# Designing a minibinder for a DUF1801 domain-containing protein

The target is a DUF1801 domain-containing protein, or possibly one domain of it.

Target sequence: MADDEKNFSAEEREAMKEAAADKRKSRSRARKTPEDVRAEGLADLEAAIAKLPDAGDRELSAALHDLVSEVAPELVPRTYYGMPAWGKDGKVLCFFQPASKFKARYGTFGFEPISNLDDGTMWPTAYALLDLSASNRTLLSERIRLAAS

The starting design is a 67-residue minibinder with three helices.

Starting sequence: MKLTPEERALLERFRAAARQLIASGITDLMEARAAFDRVAREHPGVDPDTVELFRNVFVSIVLKAAR

Structure prediction before any mutation:
Amino acid sequence: MADDEKNFSAEEREAMKEAAADKRKSRSRARKTPEDVRAEGLADLEAAIAKLPDAGDRELSAALHDLVSEVAPELVPRTYYGMPAWGKDGKVLCFFQPASKFKARYGTFGFEPISNLDDGTMWPTAYALLDLSASNRTLLSERIRLAAS
Amino acid sequence: MKLTPEERALLERFRAAARQLIASGITDLMEARAAFDRVAREHPGVDPDTVELFRNVFVSIVLKAAR
């Protein structure tokens, strides 16, 4: 049936195919062992990093993956809209939006609502990130550890 | 995919939101997602799985246009 061609543009249909493929992948992974899910998610994340055209973005993304693995090893590597991400219980907990992929002045390290970050009536949910200097690494480590707890 | 009238209304709203975000030069995932979520809240009769599909589709379109 050509209902999709009637209702959706070619660009929309392509994005729909991608979303359907991601959904099938997610359902398939729900039936696999935790070890297999982790291995597949890691491969996805590594491929996404490798596709980044800017070497600085690749290096920062890899360093962030190392940091998350160190401070919150229970989080599962994955992708999120083609970006590096780390999940808990099948949901994205945090992600990194690289600067050059989106022609932005800075990368963004963001936390999803499942993150354990609530603190009174206001708390940060994202950081503009240019590098992983010692002070940035220290602060981000604390936030990731708390978010994942 | 067959669309109810309510689903078609949401689709047109999401198309308009996506065009506005692109014209405004929005490249940020959280901002784009928030815009679509605001629109979706005005259409509570649409099936949640359909809302999620449309959100994923149009967030992806906005982010790809930013590249």

The site on the target has two parts. One runs along its N-terminal region, from Asp3 to Lys23, and is largely helical and rich in charge. The other is built from strands and loops and includes Tyr80, Tyr81, Met83, Phe95, Phe102 and Glu112.

Every structure and binding verdict here comes from computation, not experiment. Each step makes several changes to the parent sequence, meaning the best design so far, and is compared with it. Changes always refer to binder residues.

## Step 1

Would M1L+L3E+L11V tighten or loosen the grip on the target?

Prediction: Loosen it considerably. The binder's Met1, Leu3 and Leu11, in the opening loop and helix 1, gather around target Phe8. Leu1 and Val11 still reach that ring, but Glu3 only grazes it, and hydrogen bonds from binder residues 1 and 8 to target Asn7 disappear. A charged side chain is probably poor cover for an aromatic ring. The starting design remains the parent.

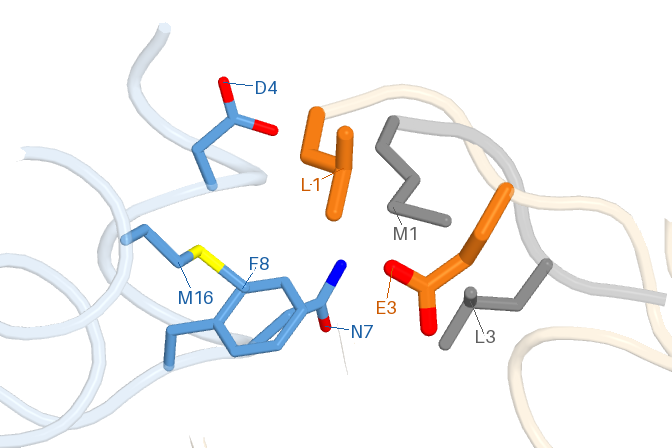
M1L and L3E beside target Asp4, Asn7, Phe8 and Met16, with old side chains gray, new ones orange and target residues blue. Each close-up shows one of several predicted models, with close polar atoms joined by dashes; the description keeps to bonds found in a majority of the models.

## Step 2

Predict the consequence of R15I+L29K+E52R for target engagement.

Prediction: Probably much weaker engagement, with no reliable bound arrangement. In the parent, Arg15 in helix 1 forms a salt bridge with target Glu12, which isoleucine cannot do. Leu29 in helix 2 nestles among target Tyr80, Tyr81, Met83 and Phe95, where lysine would put a charge in largely nonpolar surroundings. Binder Glu52 has no lasting contact to lose.

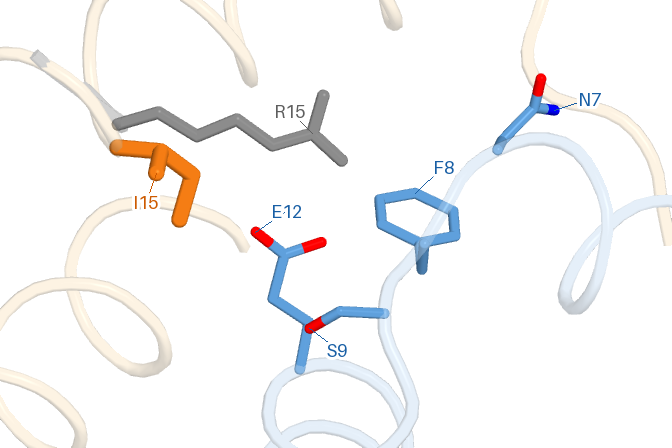
R15I overlaid on the parent's pose, near target Asn7, Phe8 and Glu12.

## Step 3

In your opinion, does S60R+L63I+A66S push the binder's affinity up or down?

Prediction: Up. All three changes lie in helix 3. Where Ser60 hardly reaches the target, Arg60 lies against its Ala15, Glu18 and Tyr81 and forms salt bridges with Glu18 and Asp22. Ser66 gains a hydrogen bond to the backbone of target Lys101 and contact with Phe102, while Ile63 sits more loosely than leucine against Tyr81 and Phe102.

A long, positive side chain suits this acidic patch, though its share of the gain is not isolated. This variant becomes the parent sequence.

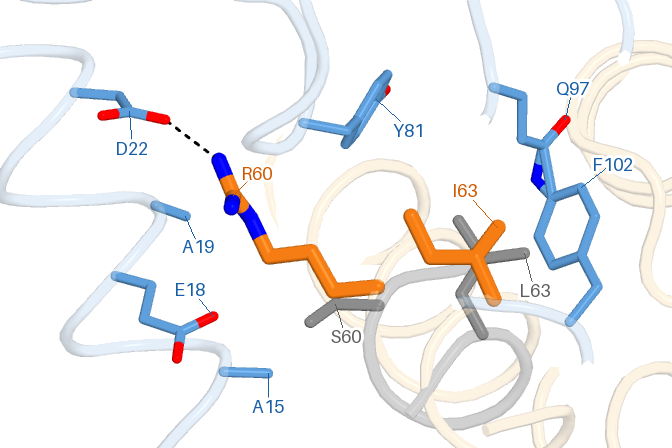
S60R and L63I with target Ala15, Glu18, Asp22, Tyr81 and Phe102.

## Step 4

If T50I+V59G+R60D were made, would you call the result a stronger or weaker binder?

Prediction: Much weaker, and the model finds no convincing complex. Asp60 would bring a negative charge toward target Glu18 and Asp22. Gly59 removes the side chain resting on target Tyr81 and may destabilize helix 3. Binder Thr50, earlier in that helix, has no consistent target contact.

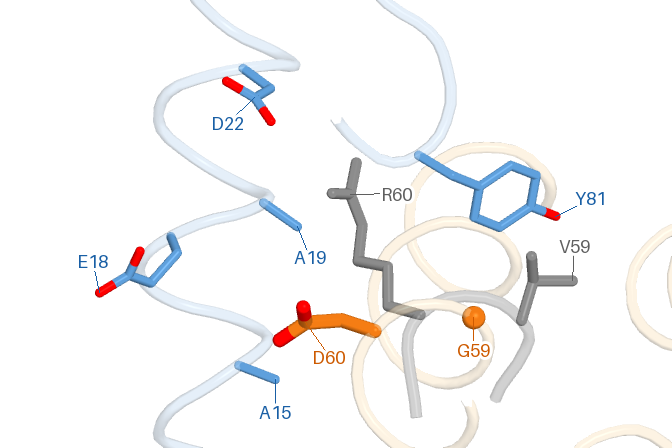
R60D and V59G near target Glu18, Asp22 and Tyr81.

## Step 5

Is binding preserved, improved or reduced following T27V+R60V+S66Q?

Prediction: Greatly reduced. Short, uncharged Val60 keeps only the contact with target Ala15, giving up the salt bridges. Gln66 still meets target Phe102 but loses the hydrogen bond to Lys101. The binder's loop position 27 is marginal with either side chain, so the lost polar contacts are the likelier cause.

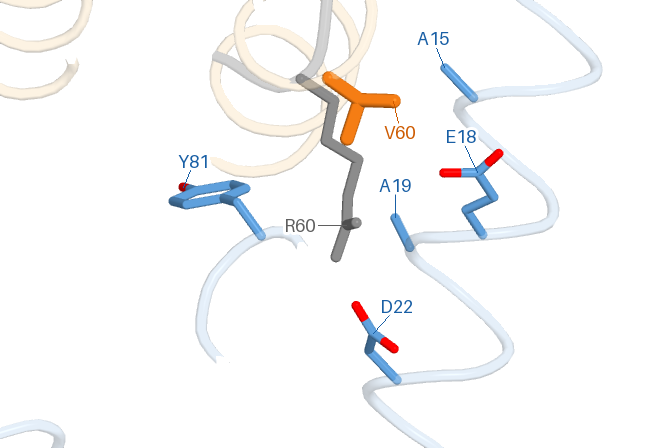
R60V with target Ala15, Glu18, Asp22 and Tyr81.

## Step 6

Would L11Y+R15M+M30H tighten or loosen the hold on the target?

Prediction: Loosen it sharply, leaving no dependable docking. Tyr11 may crowd target Phe8, and Met15 has no charge to offer target Glu12. In helix 2, His30 puts a polar ring where methionine lies against target Phe95. Any of these could contribute.

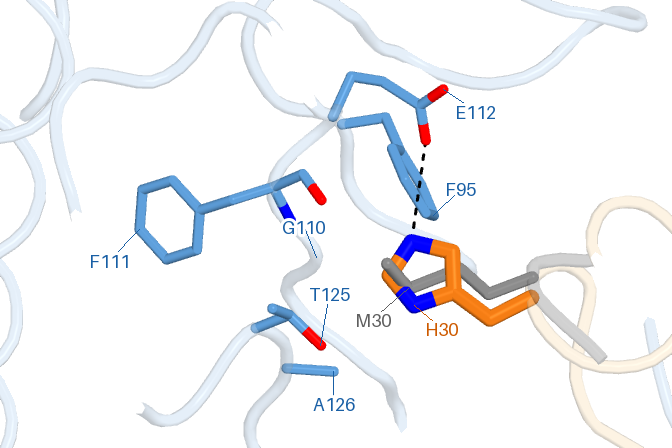
M30H near target Phe95, Glu112, Thr125 and Ala126.

## Step 7

What do you expect R8S+L29R+M30Q to do to target engagement?

Prediction: Probably weaken it greatly; the binder's placement becomes uncertain. Arg29 and Gln30 make the nonpolar pair facing target Phe95 and its neighbors polar, and burying such groups is usually costly. In helix 1, Ser8 is likely too short to keep the arginine's hydrogen bond to target Asn7.

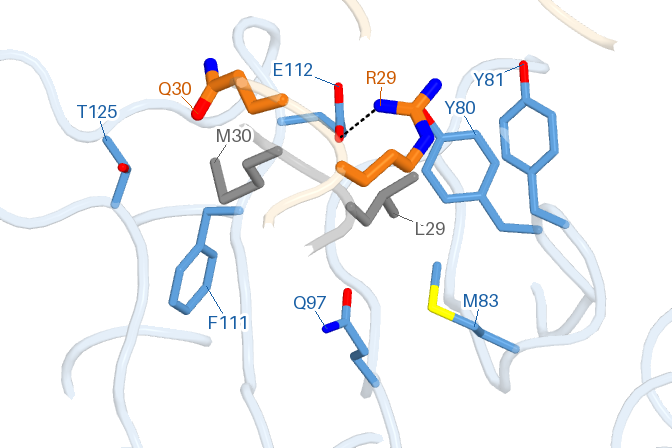
L29R and M30Q with target Tyr80, Tyr81, Met83 and Gln97.

## Step 8

Does R33Q+R60E+I61L move affinity up or down?

Prediction: Far down. Gln33 in helix 2 keeps the hydrogen bond to target Tyr80 but loses the salt bridge to Glu112. Glu60 sits near target Glu18, replacing attraction with likely repulsion. Leu61 retains isoleucine's contacts with target Glu11 and Glu12 and adds Ala15, so charge is the more plausible explanation.

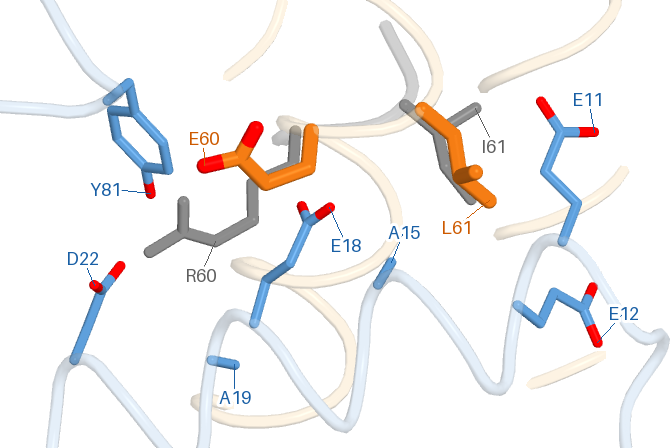
R60E and I61L beside target Glu11, Glu12, Ala15, Glu18 and Asp22.

## Step 9

With R60Q+I63L+K64L, would you call the binder stronger or weaker?

Prediction: Much weaker. Gln60 hydrogen-bonds to the backbone of target Ala15 but cannot replace the salt bridges. Leu64, one turn along helix 3, loses lysine's bridge to target Glu18 and finds no other partner. Leu63 regains contact with target Phe102, which apparently cannot offset leaving the acidic patch unpaired.

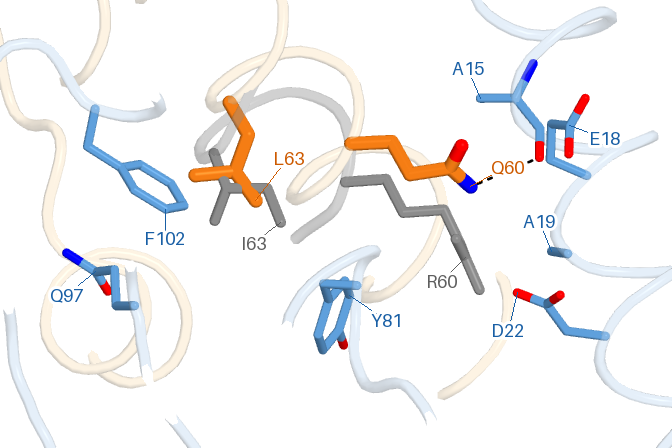
R60Q and I63L with target Ala15, Glu18, Asp22 and Phe102.

## Step 10

After N56I+V57W+S66Y, is binding preserved, improved or reduced?

Prediction: Severely reduced, with no trustworthy bound structure. Each change adds hydrophobic bulk to helix 3. The parent's Val57 fits against target Glu12, Ala15 and Met16, where tryptophan may lack room. Tyr66 replaces the small side chain beside target Phe102, and Ile56 replaces an asparagine that only skims target Ala19 and Tyr81.

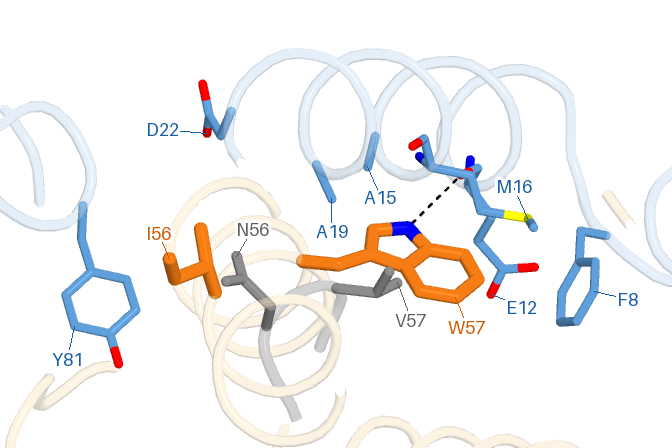
V57W and N56I near target Glu12, Ala15, Met16, Ala19 and Tyr81.

## Step 11

Would R8Q+R15Q+D28S tighten or loosen the grip?

Prediction: Loosen it markedly. Gln8 loses its predecessor's hydrogen bond to target Asn7. Gln15 trades the salt bridge with target Glu12 for a hydrogen bond and no longer holds the Asn7 backbone. Binder Leu3 also slips off target Phe8, while loop position 28 stays peripheral. Polarity alone seems a poor substitute for arginine's reach and charge.

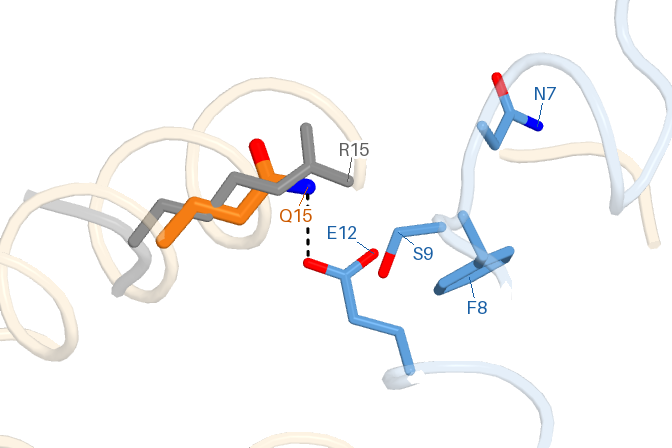
R15Q beside target Asn7, Phe8 and Glu12.

## Step 12

Predict how R8E+L53G+V59T affects target engagement.

Prediction: Probably much weaker engagement. Glu8 loses touch with target Asn7. Gly53 gives up light contact with target Met16 and Ala19 and may make helix 3 more flexible, while Thr59 still rests on target Tyr81. Elsewhere, binder Met1 leaves target Phe8 and binder Arg33 loses its hydrogen bond to Tyr80, suggesting a wider disturbance.

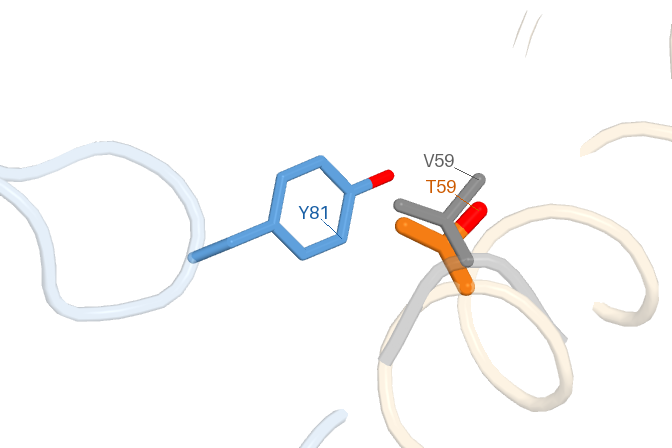
V59T next to target Tyr81.

## Step 13

Would you say K2R+R60V+I63G pushes affinity up or down?

Prediction: Steeply down, and no binding arrangement is well supported. Arg2 conserves the charge of the lysine beside target Asp3. Val60 again removes the partner of target Glu18 and Asp22, and Gly63 puts a poor helix former near target Tyr81. The helix 3 changes are the likelier culprits.

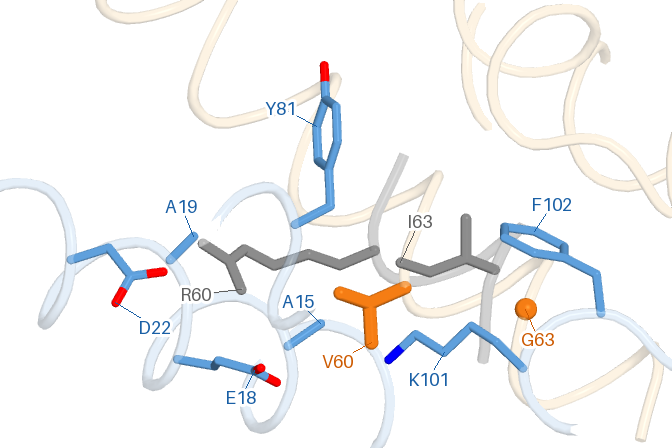
R60V and I63G with target Glu18, Asp22, Tyr81 and Phe102.

## Step 14

Does R8L+L29K+K64F make a stronger or weaker binder?

Prediction: A far weaker one, which the model cannot place reliably. The side chain of Leu8 cannot hydrogen-bond to target Asn7, nor can Phe64 form a salt bridge with target Glu18. Lys29 again brings charge to the aromatic cluster. Its recurrence from step 2 is suggestive, although it is never tested alone.

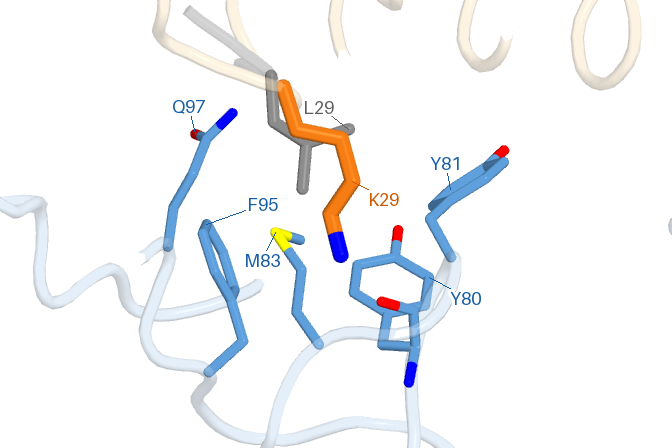
L29K overlaid on the parent's pose, among target Tyr80, Tyr81, Met83 and Phe95.

## Step 15

Is binding preserved, improved or reduced by R60I+I61K+R67E?

Prediction: Substantially reduced, despite new salt bridges. Lys61 pairs with target Glu12, and the terminal Glu67 turns a like-charge encounter with target Lys101 into an attraction. However, Lys61 gives up isoleucine's packing, and binder Leu3 and Leu29 lose contact with target Phe8 and Phe95, respectively.

Ile60 keeps arginine's packing partners but not its salt bridges, hinting that shape alone is insufficient there.

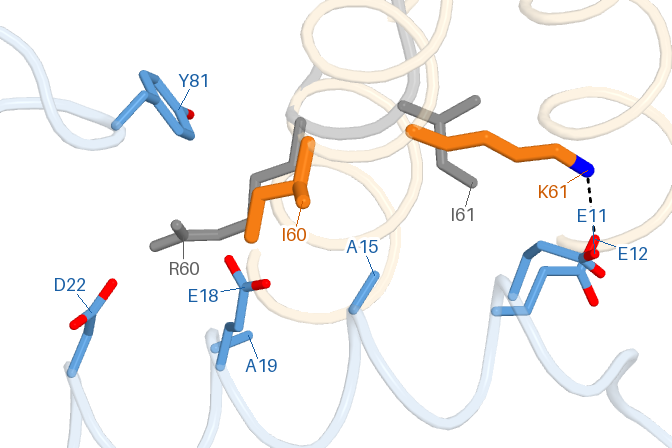
R60I and I61K with target Glu11, Glu12, Glu18, Asp22 and Tyr81.

## Step 16

Would M30I+R33K+S66A tighten or loosen the grip on the target?

Prediction: Tighten it. Ile30 maintains nonpolar contact with target Phe95. Lys33 keeps the salt bridge to target Glu112 and the hydrogen bond to Tyr80, and now also lies against that tyrosine. Ala66 restores the starting residue and still touches target Phe102, so serine's hydrogen bond appears dispensable.

A snugger helix 2 may help, but these modest contact differences do not fully explain the gain. This variant becomes the parent sequence.

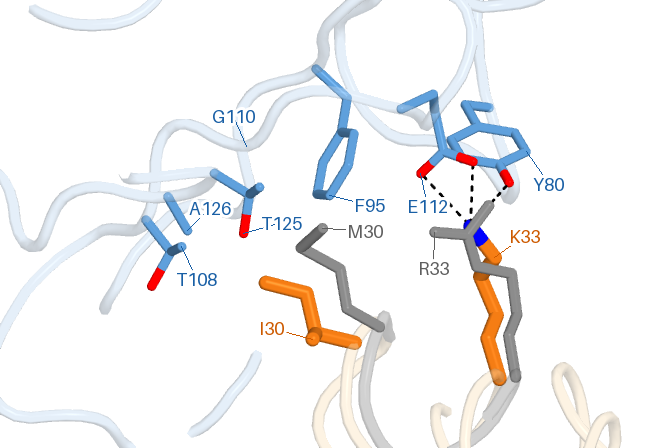
M30I and R33K with target Tyr80, Phe95 and Glu112.

## Step 17

Predict the consequence of R8L+L29W+I30G for target engagement.

Prediction: Probably far weaker engagement, with no credible docked structure. Trp29 is hydrophobic but may be too large for leucine's space among target Tyr80, Tyr81, Met83 and Phe95. Gly30 removes a side chain that covers Phe95, and Leu8 again forfeits the hydrogen bond to target Asn7.

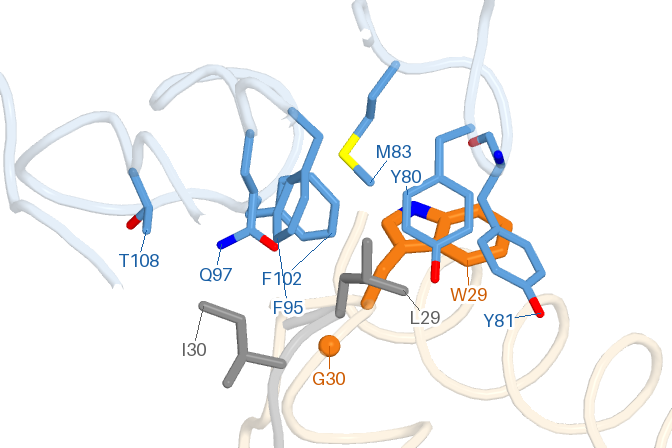
L29W and I30G overlaid on the parent's pose, near target Tyr80, Tyr81, Met83 and Phe95.

## The best design

The step 16 variant is the best overall. It carries M30I+R33K+S60R+L63I relative to the start and is predicted to bind better, with a confidently modelled interface.

Final sequence: MKLTPEERALLERFRAAARQLIASGITDLIEAKAAFDRVAREHPGVDPDTVELFRNVFVRIVIKAAR

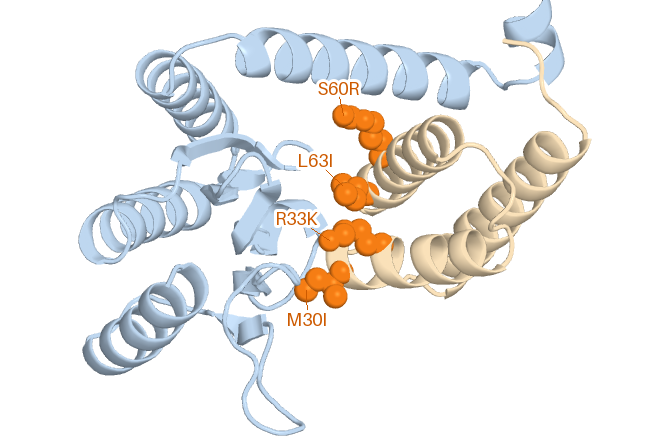
The final complex, with the target pale blue, the binder pale orange and side chains that differ from the start as orange spheres.

## What this target wants

Because changes always come in groups, these preferences for single positions are inferences.

The predictions favor positive side chains facing the target's acids: binder Arg60 at Glu18 and Asp22, Lys64 at Glu18, Arg15 at Glu12, and lysine or arginine at position 33 for Glu112. They also favor keeping binder Arg8 for its hydrogen bond to Asn7. Every variant that replaces Arg60, whether with an acidic, polar or nonpolar residue, is predicted to bind much more weakly.

They favor medium-sized nonpolar side chains against the target's rings: binder Leu29 in the cluster of Tyr80, Tyr81, Met83 and Phe95, isoleucine or methionine at position 30, and Met1, Leu3, Leu11 and Phe54 around Phe8. Along helix 3, Val57 and Ile61 fit the target's N-terminal helix, Val59 and Ile63 meet Tyr81, and a small residue at position 66 suits Phe102.

They argue against charge at binder positions 3 and 29, polar residues at 30, large aromatics at 11, 29 and 57, and glycine in the contacting helices. New salt bridges elsewhere are no assurance of better predicted binding when these contacts are sacrificed.